# Side-chain swaps in an antibody against a bacterial FHA domain-containing protein

Target, a bacterial FHA domain-containing protein: MAKIILTKGGTVIQEMTLTKERTTIGRRAHNDLVIDNLAISGEHAVIITIYNDSFLEDLNSTNGTQVNGHPVTKHFLQHNDVIQMARYKLLYQVDTDEEIKDNRPKMFPVPRPDATITVLDGPSAGKEMLLTKVLTTIGRPGIQVAIVTRRPHGYELTHVEGQTYTRVNDTPLSAGARALKDDDVIDIAGTLMRFSWKSA

Starting antibody Fv, heavy-chain and light-chain variable domains: VH: EVQLQQSGPELVKPGASVKMSCKASGYKFTYASMHWVKQKPGQGLEWIGFIFPLYDLTKYNEKFKGKATLTSDKSSSTAYMELSSLTSKDSAVYYCARSLTLEYELAYWGQGTTLTVSS VL: DVLMTQTPLSLPVSLGDQASISCRSSQSLVRPGGPTNLEWYLQKPGQSPKLLIYKVSERFSGVPDRFSGSGSGTDFTLKISRVEAEDLGVYYCFQSSYFPLTFGGGTKLEIK

Modelled complex:
């Protein structure tokens, strides 16, 4: 799980987990991370997160974006990179998948994901995966691979590789994406998995 | 079945540029990075860089910045590498290699394109 | 850059022998929050490399179980429990934990 920690003058202002494929940064209120300062462009930068890796793109901002003191247009982020926009710094960190207890109040709470994948059979039966990333890979390389994509309106599944298509409720996927419904059963690479919305 | 078909051999003069292709099939092209690897005759392997077609994002080995340019065409599922200002040091076999989905392990390889730079 | 050092450079064997190839990285390949990304490839004469092992010990699809990978941190080993003629060629270790991605120098597995 990747996160960014916004600071000004060494003071932590906000912490945000990167749960979206695109995390927008800017002065305007519609951005995912809002920095209300005139030195920040209305649409300043975006962080694109793919699996465990993130890419920073400056959106042709007036004052530019730096990483570790160097101006960038696009930059492949690494653990502990420091992003700077005017007097604001964002520390990029990649945490473990282990449970994290964080009792600090947050100024802008990060929404928790509502969906999980539960393995139904095989050696890993009963194991759960929280779908916190924009793109999550399931399956086995060289056999069948699919991607679960988090969208504003739900989740969808896309078959990526395999001689036969991944099945949902015993129906093969088409070439396009398929919306996942609560309790859908995914059959991929010899493993059955259930998609479910988080229970209350 | 994942397949990577590379363009044929190239014989070029010093100072020219060359653009080679890698056509992919058997998977959703945009969801895996395409890497390029150099192998000089009788020598080991050297990573050049990758393109991730979903966002047209590139990453280069610093040794190849300014030498190699990576592009892709999503509609034809084809990745390209252009090598500029060619010298005899650029004579090699060049492989394209597809990563594992959303990873960097080089799982599937093309057959290689032989480049000979000769006066 | 992460330097990958393979030993031996050449490994002569008889068919049926066990073979062991070593790879050492100049720094730990453990990524914070992720797996150790160390791979092994075989390049047979006149062919492109083929993935054998990824994430230190995972066999890629279709790779026989006589191939096994092990190691941690900076020290990694590929073992072949019983060498067959189809196993001859050059073996490369590769790290995909840090950019630039880097190969070892290769180990040629050949008949005595």
């Amino acid at each position: 799980m990747a996160k960014i920690i916004l600071t000004k003058g060494g003071t932590v202002i906000q912490e945000m987990t990167l749960t979206k494929e695109r995390t927008t940064i800017g002065r305007r209120a519609h951005n995912d991370l809002v920095i209300d300062n005139l030195a920040i462009s209305g649409e300043h930068a975006v962080i694109i997160t793919i699996y465990n890796d993130s890419f920073l793109e400056d959106l042709n901002s007036t004052n530019g974006t730096q990483v570790n003191g160097h101006p960038v247009t696009k930059h492949f982020l690494q653990h502990n990179d420091v992003i700077q926009m005017a007097r604001y710094k964002l520390l990029y960190q990649v945490d473990t998948d282990e449970e994290i207890k964080d009792n600090r109040p947050k100024m802008f709470p990060v929404p928790r994901p509502d969906a999980t994948i539960t393995v139904l059979d095989g050696p890993s039966a009963g194991k759960e995966m929280l779908l916190t990333k924009v793109l999550t890979t399931i399956g086995r390389p060289g056999i069948q691979v699919a991607i679960v994509t988090r969208r504003p309106h739900g989740y969808e599944l896309t078959h990526v590789e395999g001689q036969t298509y991944t099945r949902v409720n015993d129906t093969p996927l088409s070439a396009g994406a398929r919306a996942l419904k609560d309790d859908d059963v995914i059959d991929i690479a010899g493993t059955l998995m259930r998609f479910s919305w988080k229970s209350a | 079945e994942v397949q990577l078909q590379q363009s044929g051999p190239e014989l070029v003069k010093p100072g020219a540029s060359v653009k080679m292709s890698c056509k992919a099939s058997g998977y959703k092209f945009t969801y895996a990075s395409m890497h390029w690897v150099k192998q000089k005759p009788g020598q080991g392997l050297e990573w050049i860089g990758f393109i991730f077609p979903l966002y047209d994002l590139t990453k280069y080995n610093e040794k190849f910045k300014g030498k190699a340019t990576l592009t892709s065409d999503k509609s034809s599922s084809t990745a390209y590498m252009e090598l500029s200002s060619l010298t005899s040091k650029d004579s090699a076999v060049y492989y394209c290699a597809r990563s594992l989905t959303l990873e960097y392990e080089l799982a599937y390889w093309g057959q290689g394109t032989t480049l000979t730079v000769s006066s | 850059d992460v330097l990958m050092t393979q030993t031996p450079l050449s490994l002569p064997v008889s068919l049926g022998d066990q073979a062991s190839i070593s790879c050492r990285s100049s720094q730990s390949l453990v990524r914070p929050g992720g797996p150790t990304n160390l791979e092994w490839y075989l390049q047979k004469p006149g062919q492109s490399p083929k993935l054998l092992i990824y994430k230190v010990s995972e066999r890629f699809s279709g790779v026989p179980d006589r191939f096994s990978g092990s190691g941690s941190g900076t020290d990694f080993t590929l073992k072949i429990s019983r060498v067959e003629a189809e196993d001859l060629g050059v073996y490369y270790c590769f790290q995909s934990s840090y950019f630039p991605l880097t190969f070892g120098g290769g180990t040629k597995l050949e008949i005595k």

The site centres on target strands bearing Leu135, Thr137, Val145, Ile147, Val160 and Glu161, beside a loop with Pro141 and Gly142. The starting antibody also reaches target Ile48, Ile50 and Asp53. Numbering runs sequentially along each chain. All structures and binding effects here are computed, and none has been measured. Each variant is compared with the baseline, the best design so far.

1. If the antibody carried heavy-chain p.Thr101Val, would binding get stronger? Yes, it is predicted to, and this becomes the baseline. Both side chains pack against target Thr137, Val145 and Ile147 from CDR-H3. Valine keeps threonine's shape but trades the hydroxyl for a methyl, which probably suits this largely nonpolar patch.

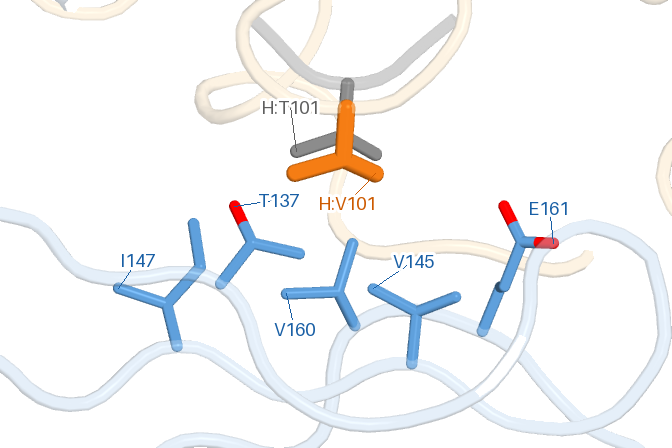
Heavy-chain p.Thr101Val by target Thr137, Val145 and Ile147, with the old side chain gray, the new one orange and target residues blue. In every panel, a dashed line is a polar contact in that particular model; only those that persist from model to model count as bonds in the text.

2. Does the heavy-chain p.Val101Ile + p.Tyr108Asn variant hold onto the target as well as before? No, its predicted hold is far weaker, so the baseline stays. Val101 filled the nonpolar patch and Tyr108, also in CDR-H3, hydrogen-bonded to target Glu161. The variant has no reliable placement, so its contacts cannot be read. Isoleucine may crowd the patch, or the tyrosine ring may be missed.

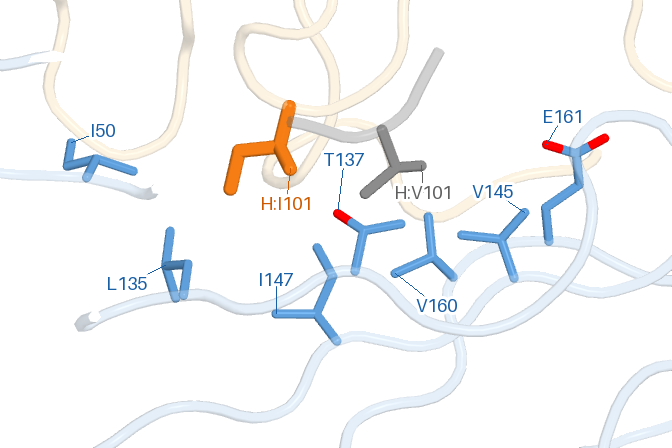
Heavy-chain p.Val101Ile with target Thr137, Val145, Ile147 and Val160.

3. Is heavy-chain p.Val101His a good or bad idea for binding? A bad one by prediction: binding drops, and valine stays. Histidine reaches target Val160 and hydrogen-bonds to Glu161, but leaves Thr137 and Ile147. Light-chain Phe60 also loses target Gly142. A larger, polar ring seems a poor substitute for compact nonpolar packing.

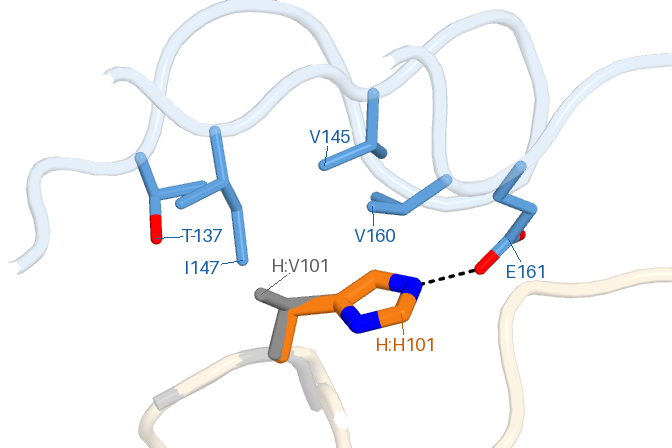
Heavy-chain p.Val101His among target Thr137, Val145, Ile147, Val160 and Glu161.

4. What does heavy-chain p.Lys28Ile + p.Leu100Ile with light-chain p.Pro32Ser do to binding? It leaves predicted binding about unchanged and is not kept. In CDR-H1, Ile28 retains lysine's packing and backbone hydrogen bond with target Val160, while giving up Thr158 and the bond to Ala175. Ile100 rests on target Pro141 as leucine did. In CDR-L1, serine drops proline's contact with target Thr96. The lost contacts may simply be peripheral.

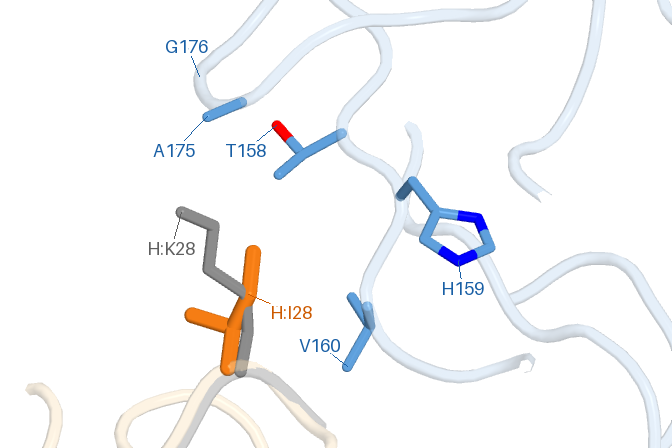
Heavy-chain p.Lys28Ile near target Thr158, Val160 and Ala175.

5. Does heavy-chain p.Lys28Ile + p.Ser33Arg + p.Leu106Ile bind less well than the baseline? No, it is predicted to bind better, and all three swaps carry forward. Ile28 again keeps only target Val160. In CDR-H1, Arg33 forms a salt bridge to target Asp53 where serine had no lasting contact. Position 106 in CDR-H3 has no stable target contact either way. Heavy-chain Leu57 gains target Lys74, heavy-chain Glu103 hydrogen-bonds to Tyr51, and light-chain Pro32 meets His79. No single swap can claim the gain.

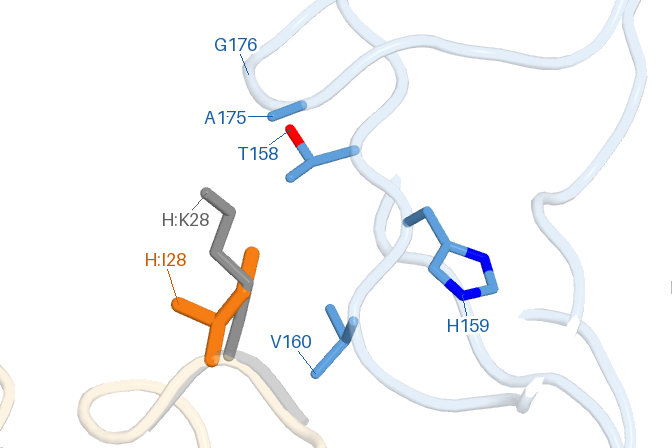
Heavy-chain p.Lys28Ile beside target Thr158, His159, Val160 and Ala175.

6. Briefly, how does heavy-chain p.Tyr27Asp + p.Phe50Leu affect binding? It greatly impairs modelled binding and is discarded. Tyr27 in CDR-H1 lay against target Glu161, a contact aspartate loses, perhaps through charge repulsion. Leu50 in CDR-H2 still meets target Phe76. The antibody shifts, gaining contacts elsewhere but losing heavy-chain Ile28's packing and backbone bond with target Val160. Either swap could contribute.

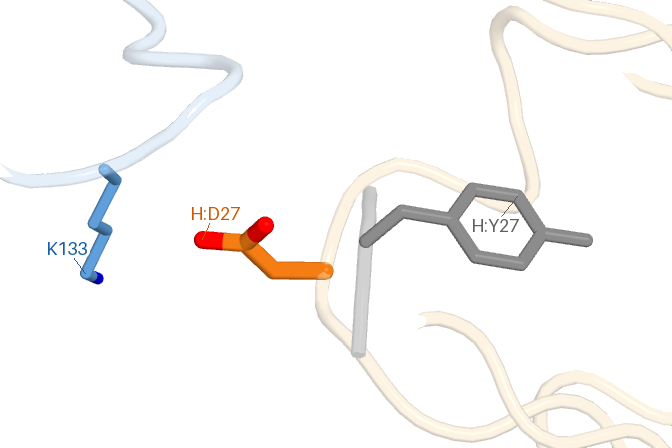
Heavy-chain p.Tyr27Asp with target Lys133, the old binder laid onto the new pose.

7. Would heavy-chain p.Tyr27Trp strengthen binding? No, predicted binding stays about the same, and tyrosine remains. Tryptophan lies against target Glu161 as tyrosine does, suggesting that either aromatic face serves.

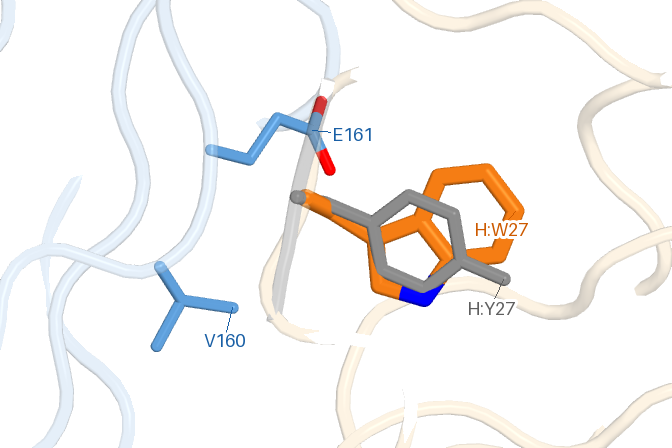
Heavy-chain p.Tyr27Trp beside target Val160 and Glu161.

8. Does heavy-chain p.Tyr27Trp + p.Tyr108Phe hold on as well as the baseline? Yes, about as well in the prediction, so the baseline stands. Trp27 keeps target Glu161. Phe108 lacks the hydroxyl that bonded to Glu161 and only grazes it and Gly142, while heavy-chain Phe52 loses target Ile50. That hydrogen bond appears dispensable when a ring remains.

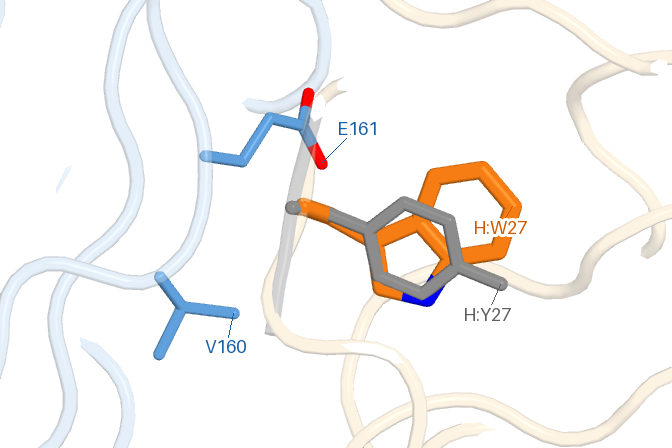
Heavy-chain p.Tyr27Trp next to target Val160 and Glu161.

9. Is heavy-chain p.Arg33Ala with light-chain p.Pro32Thr a good or bad idea? Neither: computed binding holds steady, and the pair is not adopted. Alanine removes the salt bridge to target Asp53, and heavy-chain Glu103 loses its bond to Tyr51. Threonine keeps proline's contact with target His79 and adds Val94 and Asp95. Either the bridge matters little or the new packing offsets its loss.

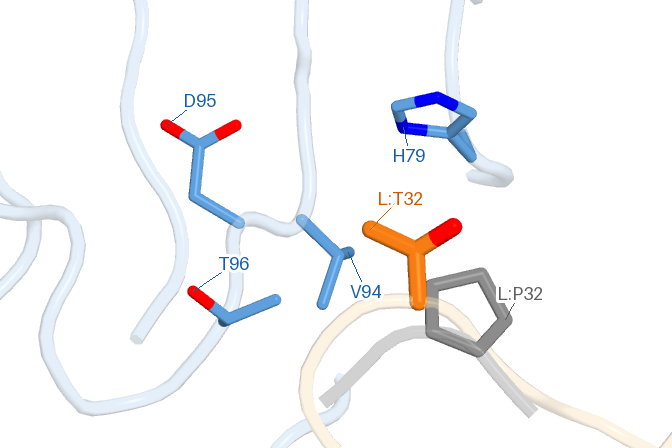
Light-chain p.Pro32Thr with target His79, Val94, Asp95 and Thr96.

10. What does heavy-chain p.Tyr31Thr + p.Leu54Met do to binding? Predicted binding is essentially unchanged, as is the baseline. In CDR-H1, threonine still packs against target Ile147 and Val160, so a large ring may be unnecessary. In CDR-H2, methionine reaches target Leu135, whereas leucine merely brushed Ile50.

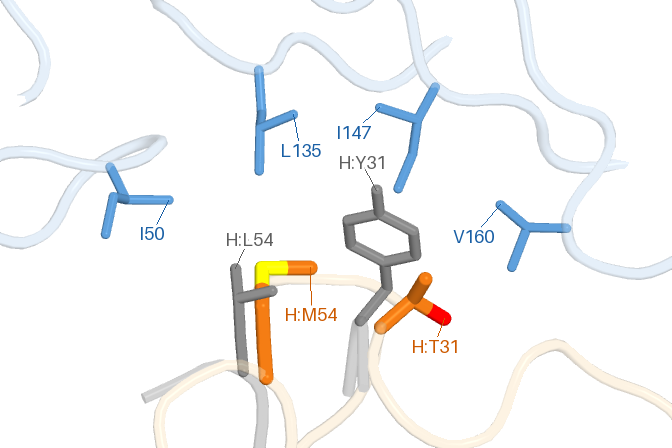
Heavy-chain p.Tyr31Thr + p.Leu54Met with target Ile50, Leu135, Ile147 and Val160.

11. Does heavy-chain p.Arg33Asp + p.Leu100Ile + p.Val101Pro bind less well than the baseline? Yes, far less well by prediction, and it is dropped. Asp33 exchanges the bridge to target Asp53 for a hydrogen bond and packing with Tyr51. Ile100 keeps target Pro141. Pro101 retains target Val145 and Val160 but leaves Thr137 and Ile147, and heavy-chain Tyr108 loses its bond to Glu161. Proline may distort CDR-H3, and aspartate may repel target Asp53, but these effects are not separated.

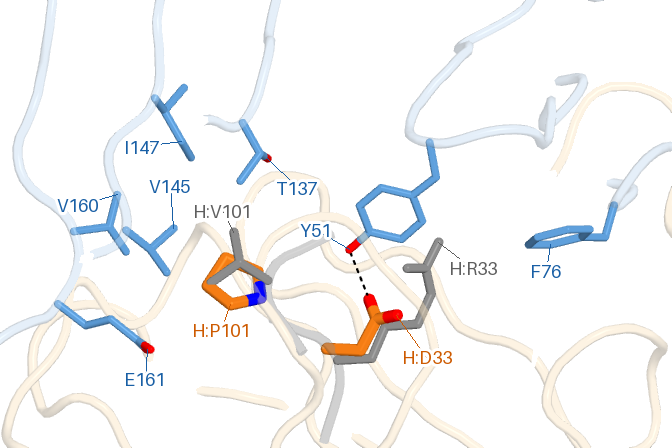
Heavy-chain p.Val101Pro + p.Arg33Asp with target Tyr51, Thr137, Val145, Ile147 and Val160.

12. In short, what does light-chain p.Pro32Asn do for binding? It has no clear predicted effect, so proline stays. Asparagine keeps the packing on target His79, adds Val94, and hydrogen-bonds to His79 and the Val94 backbone. At this edge, new bonds may only repay the cost of displacing water.

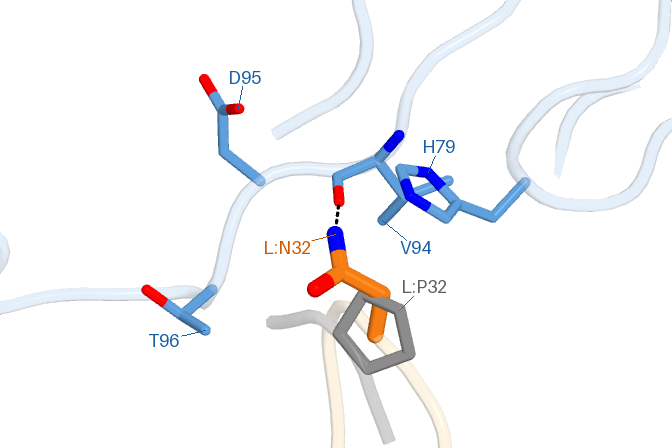
Light-chain p.Pro32Asn near target His79 and Val94.

13. If the antibody carried heavy-chain p.Tyr108Arg, would binding get stronger? No, it is predicted to weaken sharply, and tyrosine stays. Arginine turns the hydrogen bond with target Glu161 into a salt bridge. However, heavy-chain Leu102 loses target Tyr51 and Thr137, and heavy-chain Glu103 loses its bond to Tyr51. Since phenylalanine is tolerated, the ring probably helps support CDR-H3. A second positive charge may also add little where heavy-chain Arg98 pairs with Glu161 from the start.

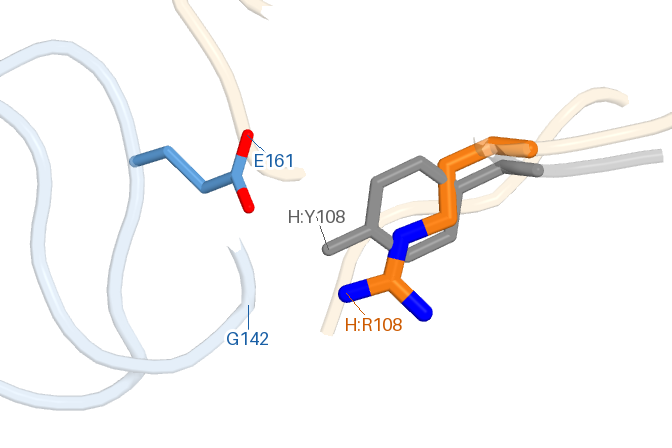
Heavy-chain p.Tyr108Arg with target Gly142 and Glu161.

14. Does heavy-chain p.Ile28Gly with light-chain p.Pro32Glu hold on as well as before? Yes, the modelled hold is about equal, and the baseline stands. Glycine gives up packing on target Val160 but keeps the backbone hydrogen bond, which needs no side chain. Glutamate touches target Thr96 instead of His79, and heavy-chain Tyr108 gains packing on Glu161. The backbone appears to be what counts at heavy-chain 28.

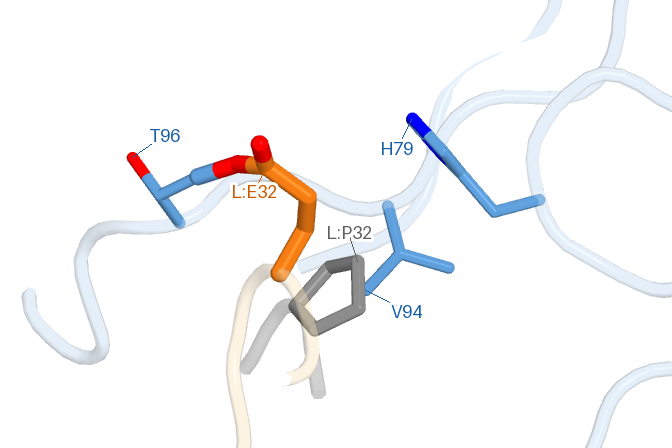
Light-chain p.Pro32Glu near target His79, Val94 and Thr96.

15. Is heavy-chain p.Glu103Leu good or bad for binding? Neither, really: predicted binding holds steady, and glutamate remains. Leucine packs on target Tyr51 from CDR-H3 but cannot keep glutamate's hydrogen bond to it. Heavy-chain Arg33 also loses its bridge to target Asp53, so neither polar link seems essential.

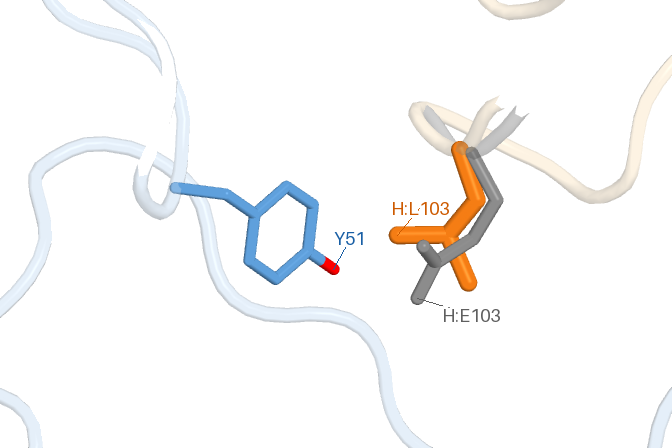
Heavy-chain p.Glu103Leu beside target Tyr51.

16. What does heavy-chain p.Tyr55Leu with light-chain p.Pro32Ser do to binding? It enhances predicted binding, and both swaps are kept. In CDR-H2, Tyr55 hydrogen-bonded to target Glu21 and packed on Ile48 and Ile50, whereas leucine only skims Ile48. Ser32 gives up target His79. Heavy-chain Phe52, Leu57 and Leu102 lose target Ile50, Lys74 and Thr137, respectively. These losses do not explain the gain, and neither swap is tested alone.

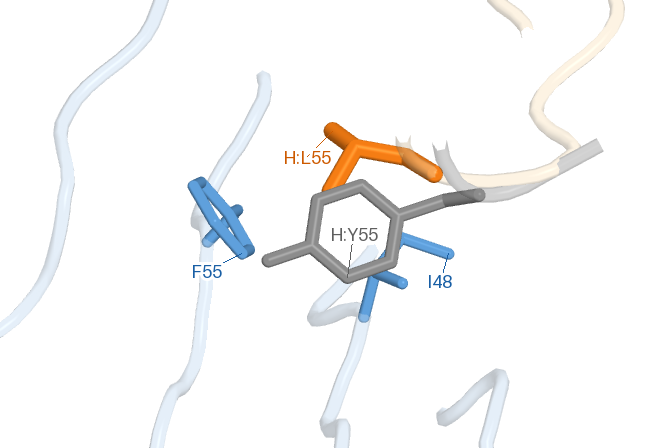
Heavy-chain p.Tyr55Leu with target Ile48 and Phe55, the old binder laid onto the new pose.

The best design carries heavy-chain p.Lys28Ile + p.Ser33Arg + p.Tyr55Leu + p.Thr101Val + p.Leu106Ile and light-chain p.Pro32Ser. It is predicted to bind far better than the starting antibody, with a confidently modelled interface.

Final sequence: VH: EVQLQQSGPELVKPGASVKMSCKASGYIFTYARMHWVKQKPGQGLEWIGFIFPLLDLTKYNEKFKGKATLTSDKSSSTAYMELSSLTSKDSAVYYCARSLVLEYEIAYWGQGTTLTVSS VL: DVLMTQTPLSLPVSLGDQASISCRSSQSLVRSGGPTNLEWYLQKPGQSPKLLIYKVSERFSGVPDRFSGSGSGTDFTLKISRVEAEDLGVYYCFQSSYFPLTFGGGTKLEIK

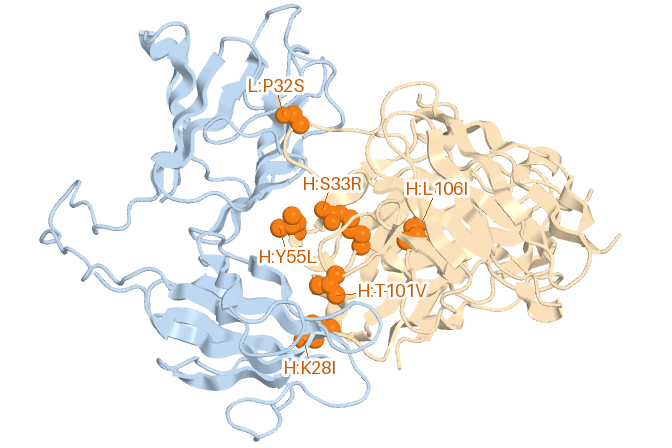
The whole final complex, target pale blue and binder pale orange, with side chains that differ from the start as orange spheres.

The predictions favor compact nonpolar packing on target Val145, Ile147 and Val160, best supplied by valine at heavy-chain 101. Alongside it, heavy-chain Leu102 covers target Leu135 and Ile147, and heavy-chain 31 packs with either tyrosine or threonine. Around target Glu161, they favor aromatic rings at heavy-chain 27 and 108, with heavy-chain Arg98 supplying the salt bridge. The backbone of heavy-chain 28 should stay paired with target Val160. Heavy-chain Leu100 and light-chain Phe60 and Ser61 cover the target's Pro141–Gly142 loop, though of these only position 100 is varied.

The predictions disfavor histidine at heavy-chain 101 and arginine at 108, despite the polar bonds each makes. Heavy-chain Asp27, Leu50, Asp33, Pro101, Ile101 and Asn108 are suspect, but appear only in combinations. Extra polar contacts at the edges, from light-chain 32 or heavy-chain 103, bring no clear predicted benefit.